Scientist: The surface in question is mostly loops, with a few helical residues and a tryptophan on a strand. It belongs to an archaeal phospholipid-binding protein of the PBP family.

The target sequence is: MKLSSPAFDDGDPIPEKHGYDFDNVSPPLAVEDVPDDAVSLALVVDDPDAKKPAGKVWNHWTVWNVDPATGEIAEGTTPTGATEGRNSYGNSGYGGPKPPDREHTYRFHLYALDTELALDRGSTTAELQEAMAEHVLAEAELRGTFEPR

The starting minibinder, with two helices joined by a loop, is: QPPQYSKEEARRRTQAAMEAFEAFVERRRRNGEDENGNGEQKPEHRALLERFLSAQTYYWRYYDQ

In silico complex, binder last:
Amino acid sequence: MKLSSPAFDDGDPIPEKHGYDFDNVSPPLAVEDVPDDAVSLALVVDDPDAKKPAGKVWNHWTVWNVDPATGEIAEGTTPTGATEGRNSYGNSGYGGPKPPDREHTYRFHLYALDTELALDRGSTTAELQEAMAEHVLAEAELRGTFEPR
Amino acid sequence: QPPQYSKEEARRRTQAAMEAFEAFVERRRRNGEDENGNGEQKPEHRALLERFLSAQTYYWRYYDQ
Repeated sequence: MKLSSPAFDDGDPIPEKHGYDFDNVSPPLAVEDVPDDAVSLALVVDDPDAKKPAGKVWNHWTVWNVDPATGEIAEGTTPTGATEGRNSYGNSGYGGPKPPDREHTYRFHLYALDTELALDRGSTTAELQEAMAEHVLAEAELRGTFEPR
Repeated sequence: QPPQYSKEEARRRTQAAMEAFEAFVERRRRNGEDENGNGEQKPEHRALLERFLSAQTYYWRYYDQ
């Protein structure tokens, strides 16, 4: 299974428009080679560079019950039928990078699941990770950087 | 300039600021306040977020690498 973006290459800078203080829209994503037995996809976007100072990673976007046949997720959209959780800013959906002092690396984690999830809209990333435990068929990762502005 | 706090104290202050922000967000959710717009526009939301980001900046400046 592969996760990529037409807007940036793995490990490269995420375009400024996707930042929290800018247009604050999700980047476009492309999904390939999903396992044939996948029932749903889940996406988690986080910033692990907050873990050392705060003890937790910062969550930017949490999505589940994505159709496994989804090949592309357009900029600023959520796939039809998918549900968005609450990010660490306290809002449902995507909240972009806002690194305070230096460049951070952001992780886009894609999971293929053998089930749909019965999570309420606005559930947290921790609740998603608990619900999808033992249901993960495959994982993929895309990384992007963002500098403070 | 040299740091005014030990690494452990800087981490504790960052965690406390994050917890204060999380408590505010959770209180807003329990009170049925709009998560998709109005909450982010509140001065308290912005103030608590910036307080956490400032504490994180301090930690990174003095104690990471």

Colleague: Every structure and every effect on binding here is a computer prediction, not a measurement. Each design is compared with the reference, the best so far. That is initially the starting binder, which has no reliable placement on the target. Residues are the binder's unless I call them the target's.

Scientist: What does E22->K/E26->K/E35->R/Y59->L do?

Colleague: It underperforms the start in silico. Three acidic residues in helix 1 and the loop turn basic, and helix 2 loses an aromatic ring. Neither binder docks convincingly, so contacts cannot explain the result.

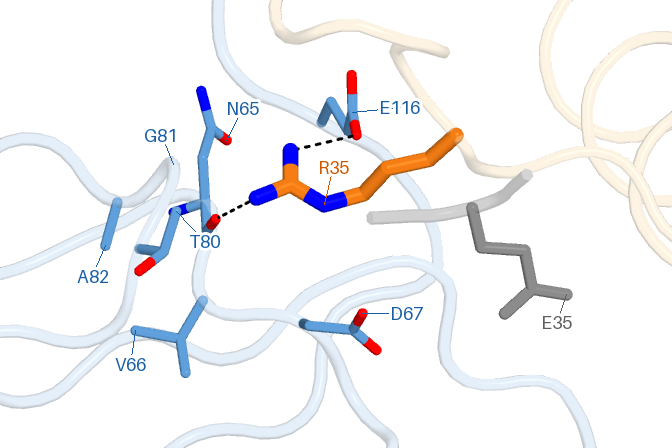
E35->R, with the old binder laid onto the new pose, shows the old side chain in gray, the new in orange and target residues including D67 and E116 in blue. Only one of the repeated predictions is pictured each time, with dashes for its possible hydrogen bonds; only those that persist from model to model count as bonds in the text.

Scientist: And E40->D, in the loop?

Colleague: It comes out about level, so the start remains the reference. The shorter aspartate hydrogen-bonds to target Y20 and N91 and rests against the latter, but having a defined position brings no predicted advantage.

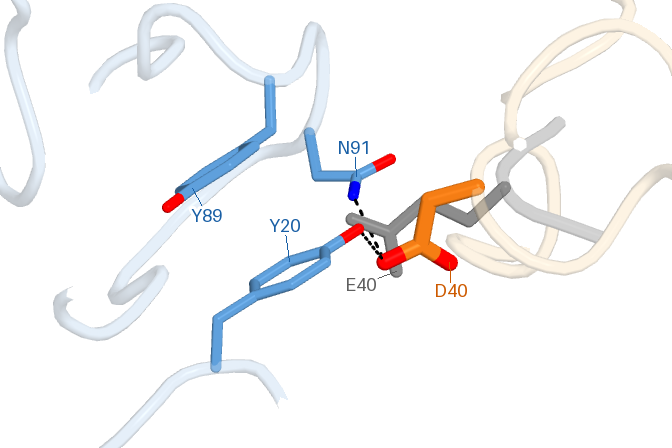
E40->D is shown with target Y20, Y89 and N91.

Scientist: How about Q15->R/H45->Q/W60->M/Y63->D?

Colleague: This design outperforms the start in silico and becomes the reference. The binder now has a definite seat. On helix 2, Q45 hydrogen-bonds to target N91 and the backbone of target G90, while M60 lies against target P53 and D101. An amide suits an exposed loop backbone, and flexible methionine can mould to a proline ring. R15 and D63 have no lasting contacts in this model. No single mutation can take the credit here.

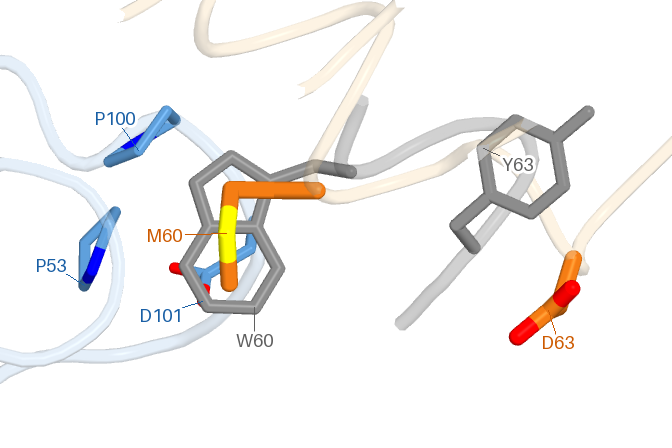
W60->M/Y63->D appears with target P53, P100 and D101, the old binder laid onto the new pose.

Scientist: What happens with M18->K/L49->M/T57->Y?

Colleague: It underperforms the reference, and its placement becomes uncertain. In the reference, M18 leans on target W58, L49 on target Y89, and T57 just grazes target P100. A charge in a hydrophobic contact could be costly, as could a bulky ring replacing threonine, but the effects cannot be separated.

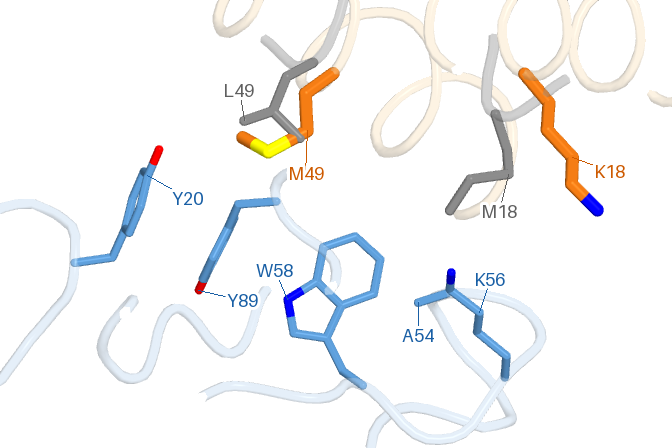
L49->M/M18->K is drawn with target Y20, A54, K56, W58 and Y89.

Scientist: What about Q56->N, on helix 2?

Colleague: It underperforms by a wide margin. Q56 fits against target P53 and P100 and hydrogen-bonds to the backbone of the former, whereas the N56 binder has no dependable pose. Asparagine keeps the amide but is one methylene shorter, which suggests that reach matters here.

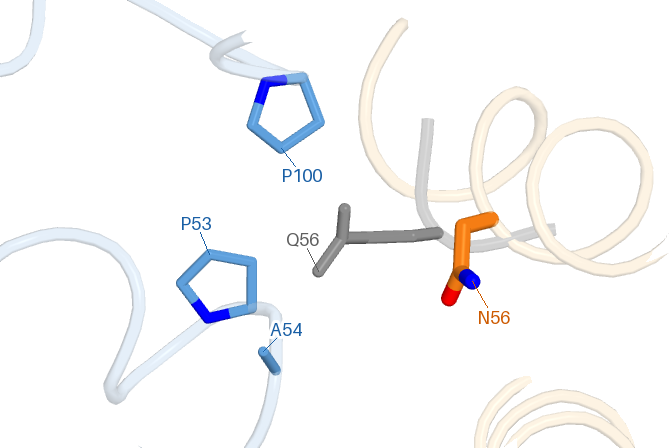
Q56->N is laid onto the earlier design's pose beside target P53, A54 and P100.

Scientist: And F21->I/R29->A/E35->H/L53->G?

Colleague: That greatly underperforms in silico, with no settled docking. Beforehand, F21 sits against target Y89, L53 against target K98, and E35 brushes target N91. Removing R29 might ease repulsion from nearby target R86, but any relief is apparently outweighed, perhaps by lost packing and by glycine weakening helix 2.

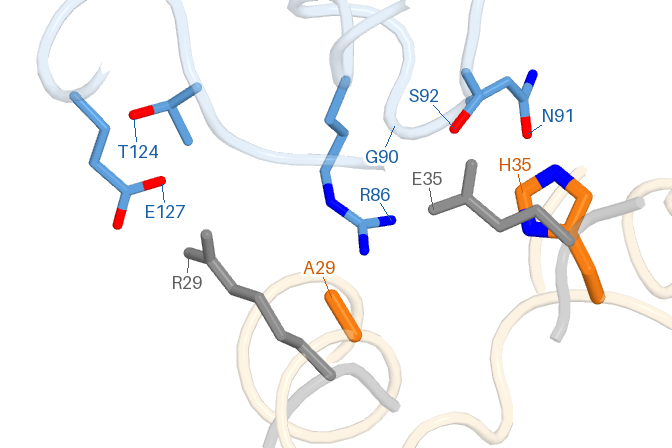
R29->A/E35->H is laid onto the earlier design's pose near target R86, N91 and E127.

Scientist: How does E40->D/K42->N/L53->M fare?

Colleague: It outperforms by a large margin and is the new reference. Where L53 meets only target K98, M53 also reaches target Y20 and Y89, plausibly because its long, polarizable side chain suits aromatic rings. D40, unlike E40, nestles against target N91 and hydrogen-bonds to it through its own backbone. Position 42 has no stable partner either way.

Elsewhere, R15 now hydrogen-bonds to the backbone of target K52 and lies on target G55, and G37 pairs backbone to backbone with target S92. E40->D alone is neutral in the starting binder, but that does not settle its share here.

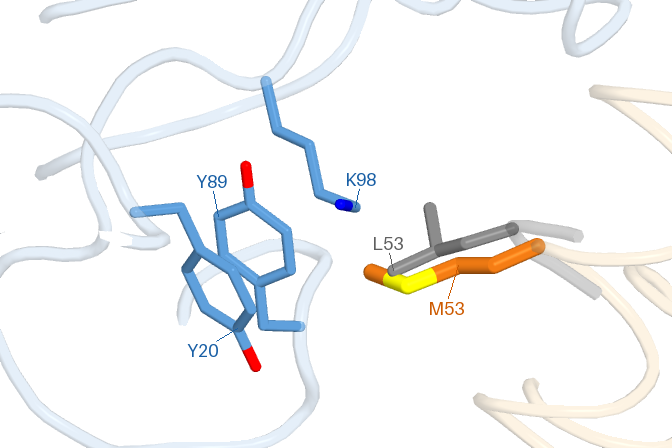
L53->M is shown among target Y20, Y89 and K98.

Scientist: What comes of R29->M/D34->G/N36->L/F52->L?

Colleague: The design underperforms heavily. The salt bridges from R29 to target E127 and from D34 to target R86 disappear, though M29 leans on that arginine. L52 keeps target W58 but loses target A54, and position 36 stays marginal. The binder shifts, giving up the contacts of R15 and G37, and new ones such as E35 against target R121 apparently fail to compensate.

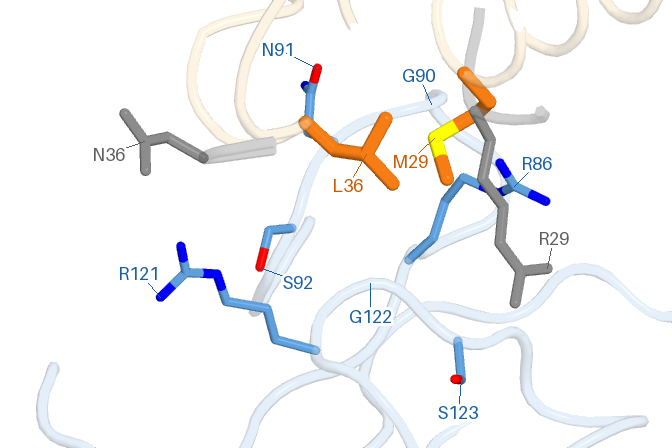
R29->M/N36->L appears with target R86, N91, S92 and R121.

Scientist: And T14->L/M18->L/F21->Q/F52->M?

Colleague: It underperforms sharply and cannot be placed with confidence. T14 only skims target P53, but the others form a hydrophobic face: M18 on target W58, F21 on target Y89, and F52 on target A54 and W58. Losing both phenyl rings, one to a polar amide, probably undermines that face.

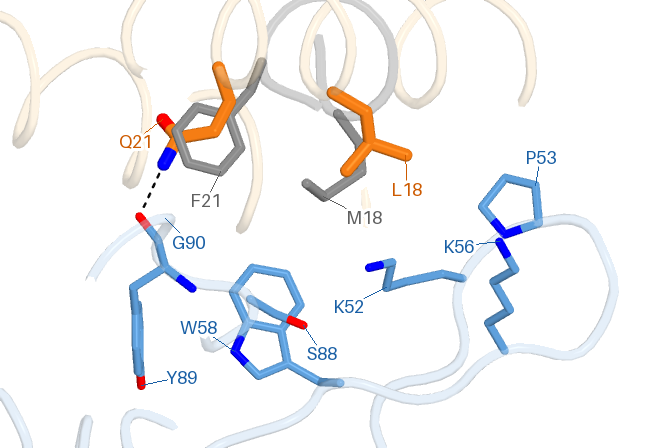
F21->Q/M18->L is drawn with target residues including K56, W58 and Y89.

Scientist: What if M60->W restores the original tryptophan?

Colleague: Then the design strongly underperforms in silico. W60 touches target P53, P100 and D101, as M60 does, and adds target R102. However, R15 loses its hold on target K52 and G55. The rigid ring may disturb the neighbouring fit, so touching more of the target need not help.

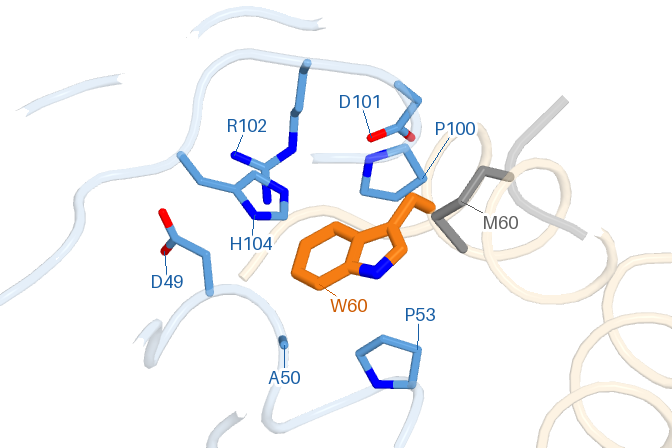
M60->W is shown with target P53, P100, D101 and R102.

Scientist: How about E22->L/Q45->H/F52->I?

Colleague: This one falls far behind, underperforming with no trustworthy pose. It removes the E22 salt bridge to target K56, the Q45 amide that bonds to the backbone of target G90, and the F52 ring on target A54 and W58. Any of these losses could matter.

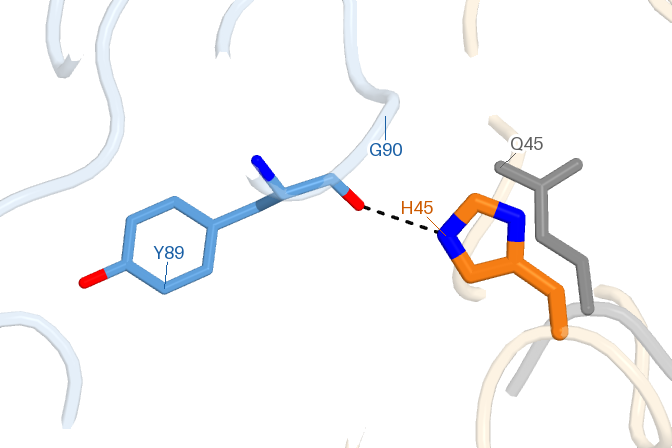
Q45->H appears beside target Y89 and G90.

Scientist: What does V25->N do on helix 1?

Colleague: It underperforms by a long way. Like valine, N25 rests on target G90, and it adds a hydrogen bond to the backbone of target Y89. But the binder moves: R28 and N38 find target N91 and S26 respectively, while R15 disengages and M18 leaves target W58. The new polar bonds seem a poor trade for the earlier seating.

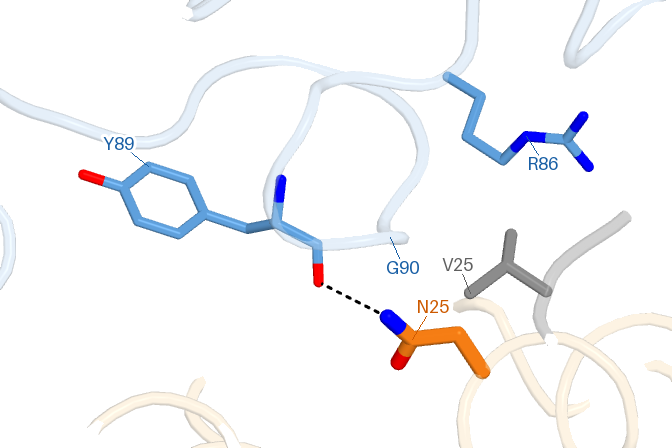
V25->N is drawn with target R86, Y89 and G90.

Scientist: And R15->Y/E22->K/Q45->S?

Colleague: In silico it underperforms severely, and no clear pose remains. Tyrosine may not reproduce the bond from R15 to the backbone of target K52. K22 puts a like charge where E22 pairs with target K56, and serine may be too short to reach target G90 as Q45 does.

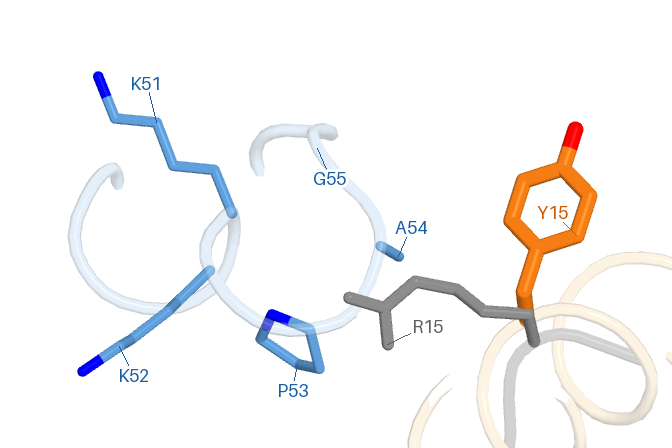
R15->Y is shown with target K51, K52, P53, A54 and G55.

Scientist: What about R27->E, on helix 1?

Colleague: It outperforms the reference and takes its place. Neither side chain steadily engages the target, so contacts do not explain the gain. An acid might relieve repulsion in this arginine-rich stretch of the binder, but that is conjecture.

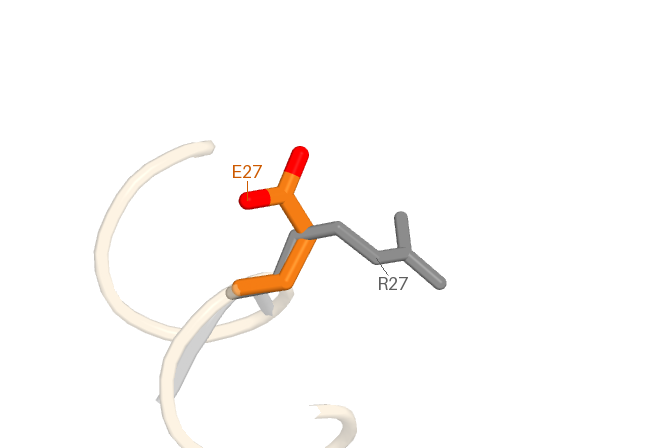
R27->E is shown with no target residue near enough to draw.

Scientist: How does E22->S/R29->Y/E35->D compare?

Colleague: It underperforms. Y29 lies against target R86 and G122 and hydrogen-bonds to target S92, and V25 picks up target G90. In exchange, the salt bridges from E22 to target K56 and from R29 to target E127 go, along with the faint touch of E35 on target R121. The charge pairs may be worth more than the added packing.

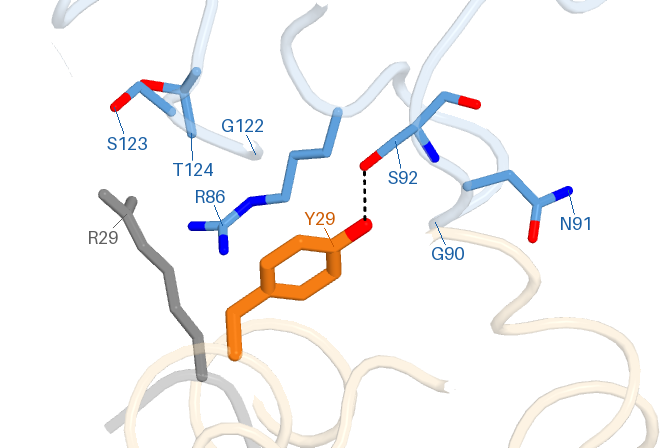
R29->Y appears with target residues including R86, S92 and G122.

Scientist: And M18->L/M53->L/D63->F?

Colleague: That design greatly underperforms. Position 18 moves from target W58 to target K56, L53 keeps target K98 but loses both tyrosines, and F63 cannot replace the salt bridge from D63 to target K52. R11 and T14 gain target P53, but R15 lets go and F52 leaves target A54. Branched leucine may lack methionine's reach, though the lost charge could matter as much.

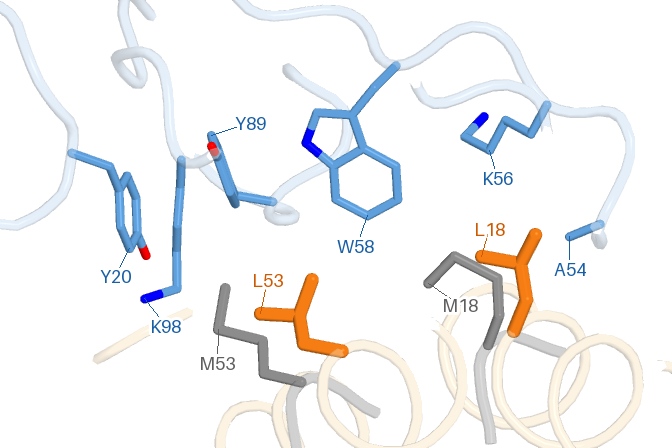
M18->L/M53->L is drawn with target Y20, K56, W58, Y89 and K98.

Scientist: What does D63->V do by itself?

Colleague: Even alone, it underperforms by a wide margin. Valine finds no steady partner, the bridge to target K52 vanishes, and R15 loses target K52, P53 and G55. New packing by V25 and Y59 does not rescue it. I infer that the aspartate helps hold this stretch of the target where R15 can engage it.

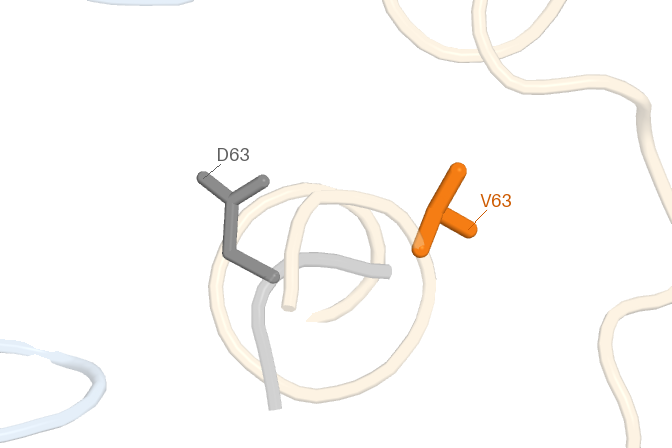
D63->V is shown with the old binder laid onto the new pose and no target residue close enough to draw.

Scientist: And E19->R, on helix 1?

Colleague: It outperforms in silico and becomes the reference. Neither glutamate nor arginine keeps a contact with the target, so the interface offers no direct explanation. An effect on the helix's own charge pattern is possible.

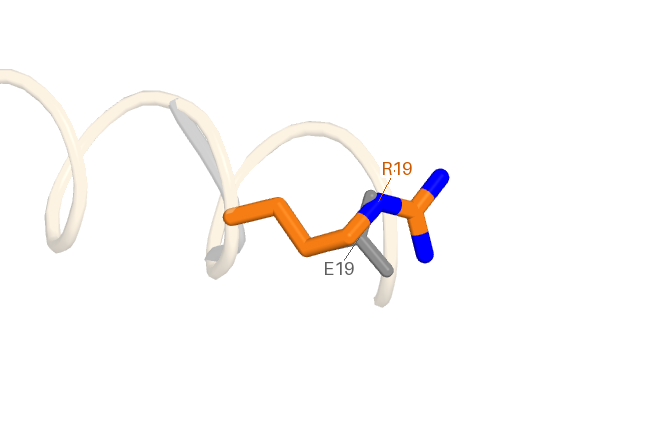
E19->R is shown without target residues, as none lies close enough.

Scientist: Which design is best overall?

Colleague: That one, which far outperforms the start in silico and has a confidently modelled interface. It carries Q15->R/E19->R/R27->E/E40->D/K42->N/H45->Q/L53->M/W60->M/Y63->D.

Its sequence is: QPPQYSKEEARRRTRAAMRAFEAFVEERRRNGEDENGNGDQNPEQRALLERFMSAQTYYMRYDDQ

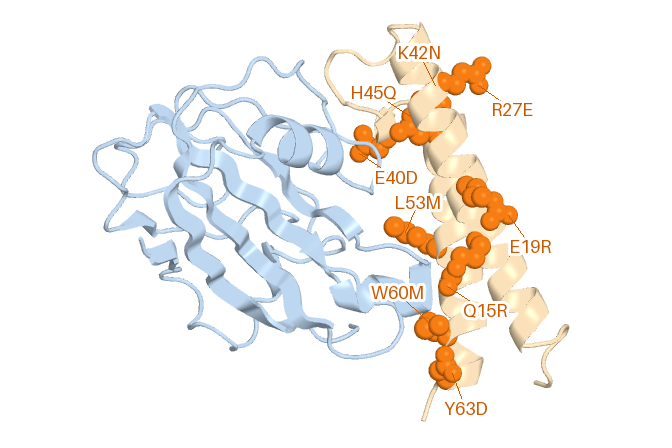
The whole final complex shows the target in pale blue, the binder in pale orange and side chains that differ from the start as orange spheres.

Scientist: So what does this target want from a binder?

Colleague: The predictions favor a hydrophobic centre: M18 and F52 on target W58, F21 and L49 on target Y89, and flexible M53 reaching target Y20, Y89 and K98. Against target P53 and P100, they favor a full-length glutamine at 56 and a pliable methionine at 60.

Around that, they favor complementary charges, with E22, R29, D34 and D63 pairing with target K56, E127, R86 and K52 respectively. R15 and Q45 supply long hydrogen-bond donors for the target's backbone, while the backbone of G37, G39 and D40 meets target N91 and S92. Without direct contact, R19 and E27 are also preferred.

The clearest things to avoid, each seen as a single mutation, are asparagine at 25 or 56, tryptophan at 60 and valine at 63. Stripping out the phenylalanines or the other salt bridges also looks unfavorable for predicted binding, though that evidence comes only from combined mutations.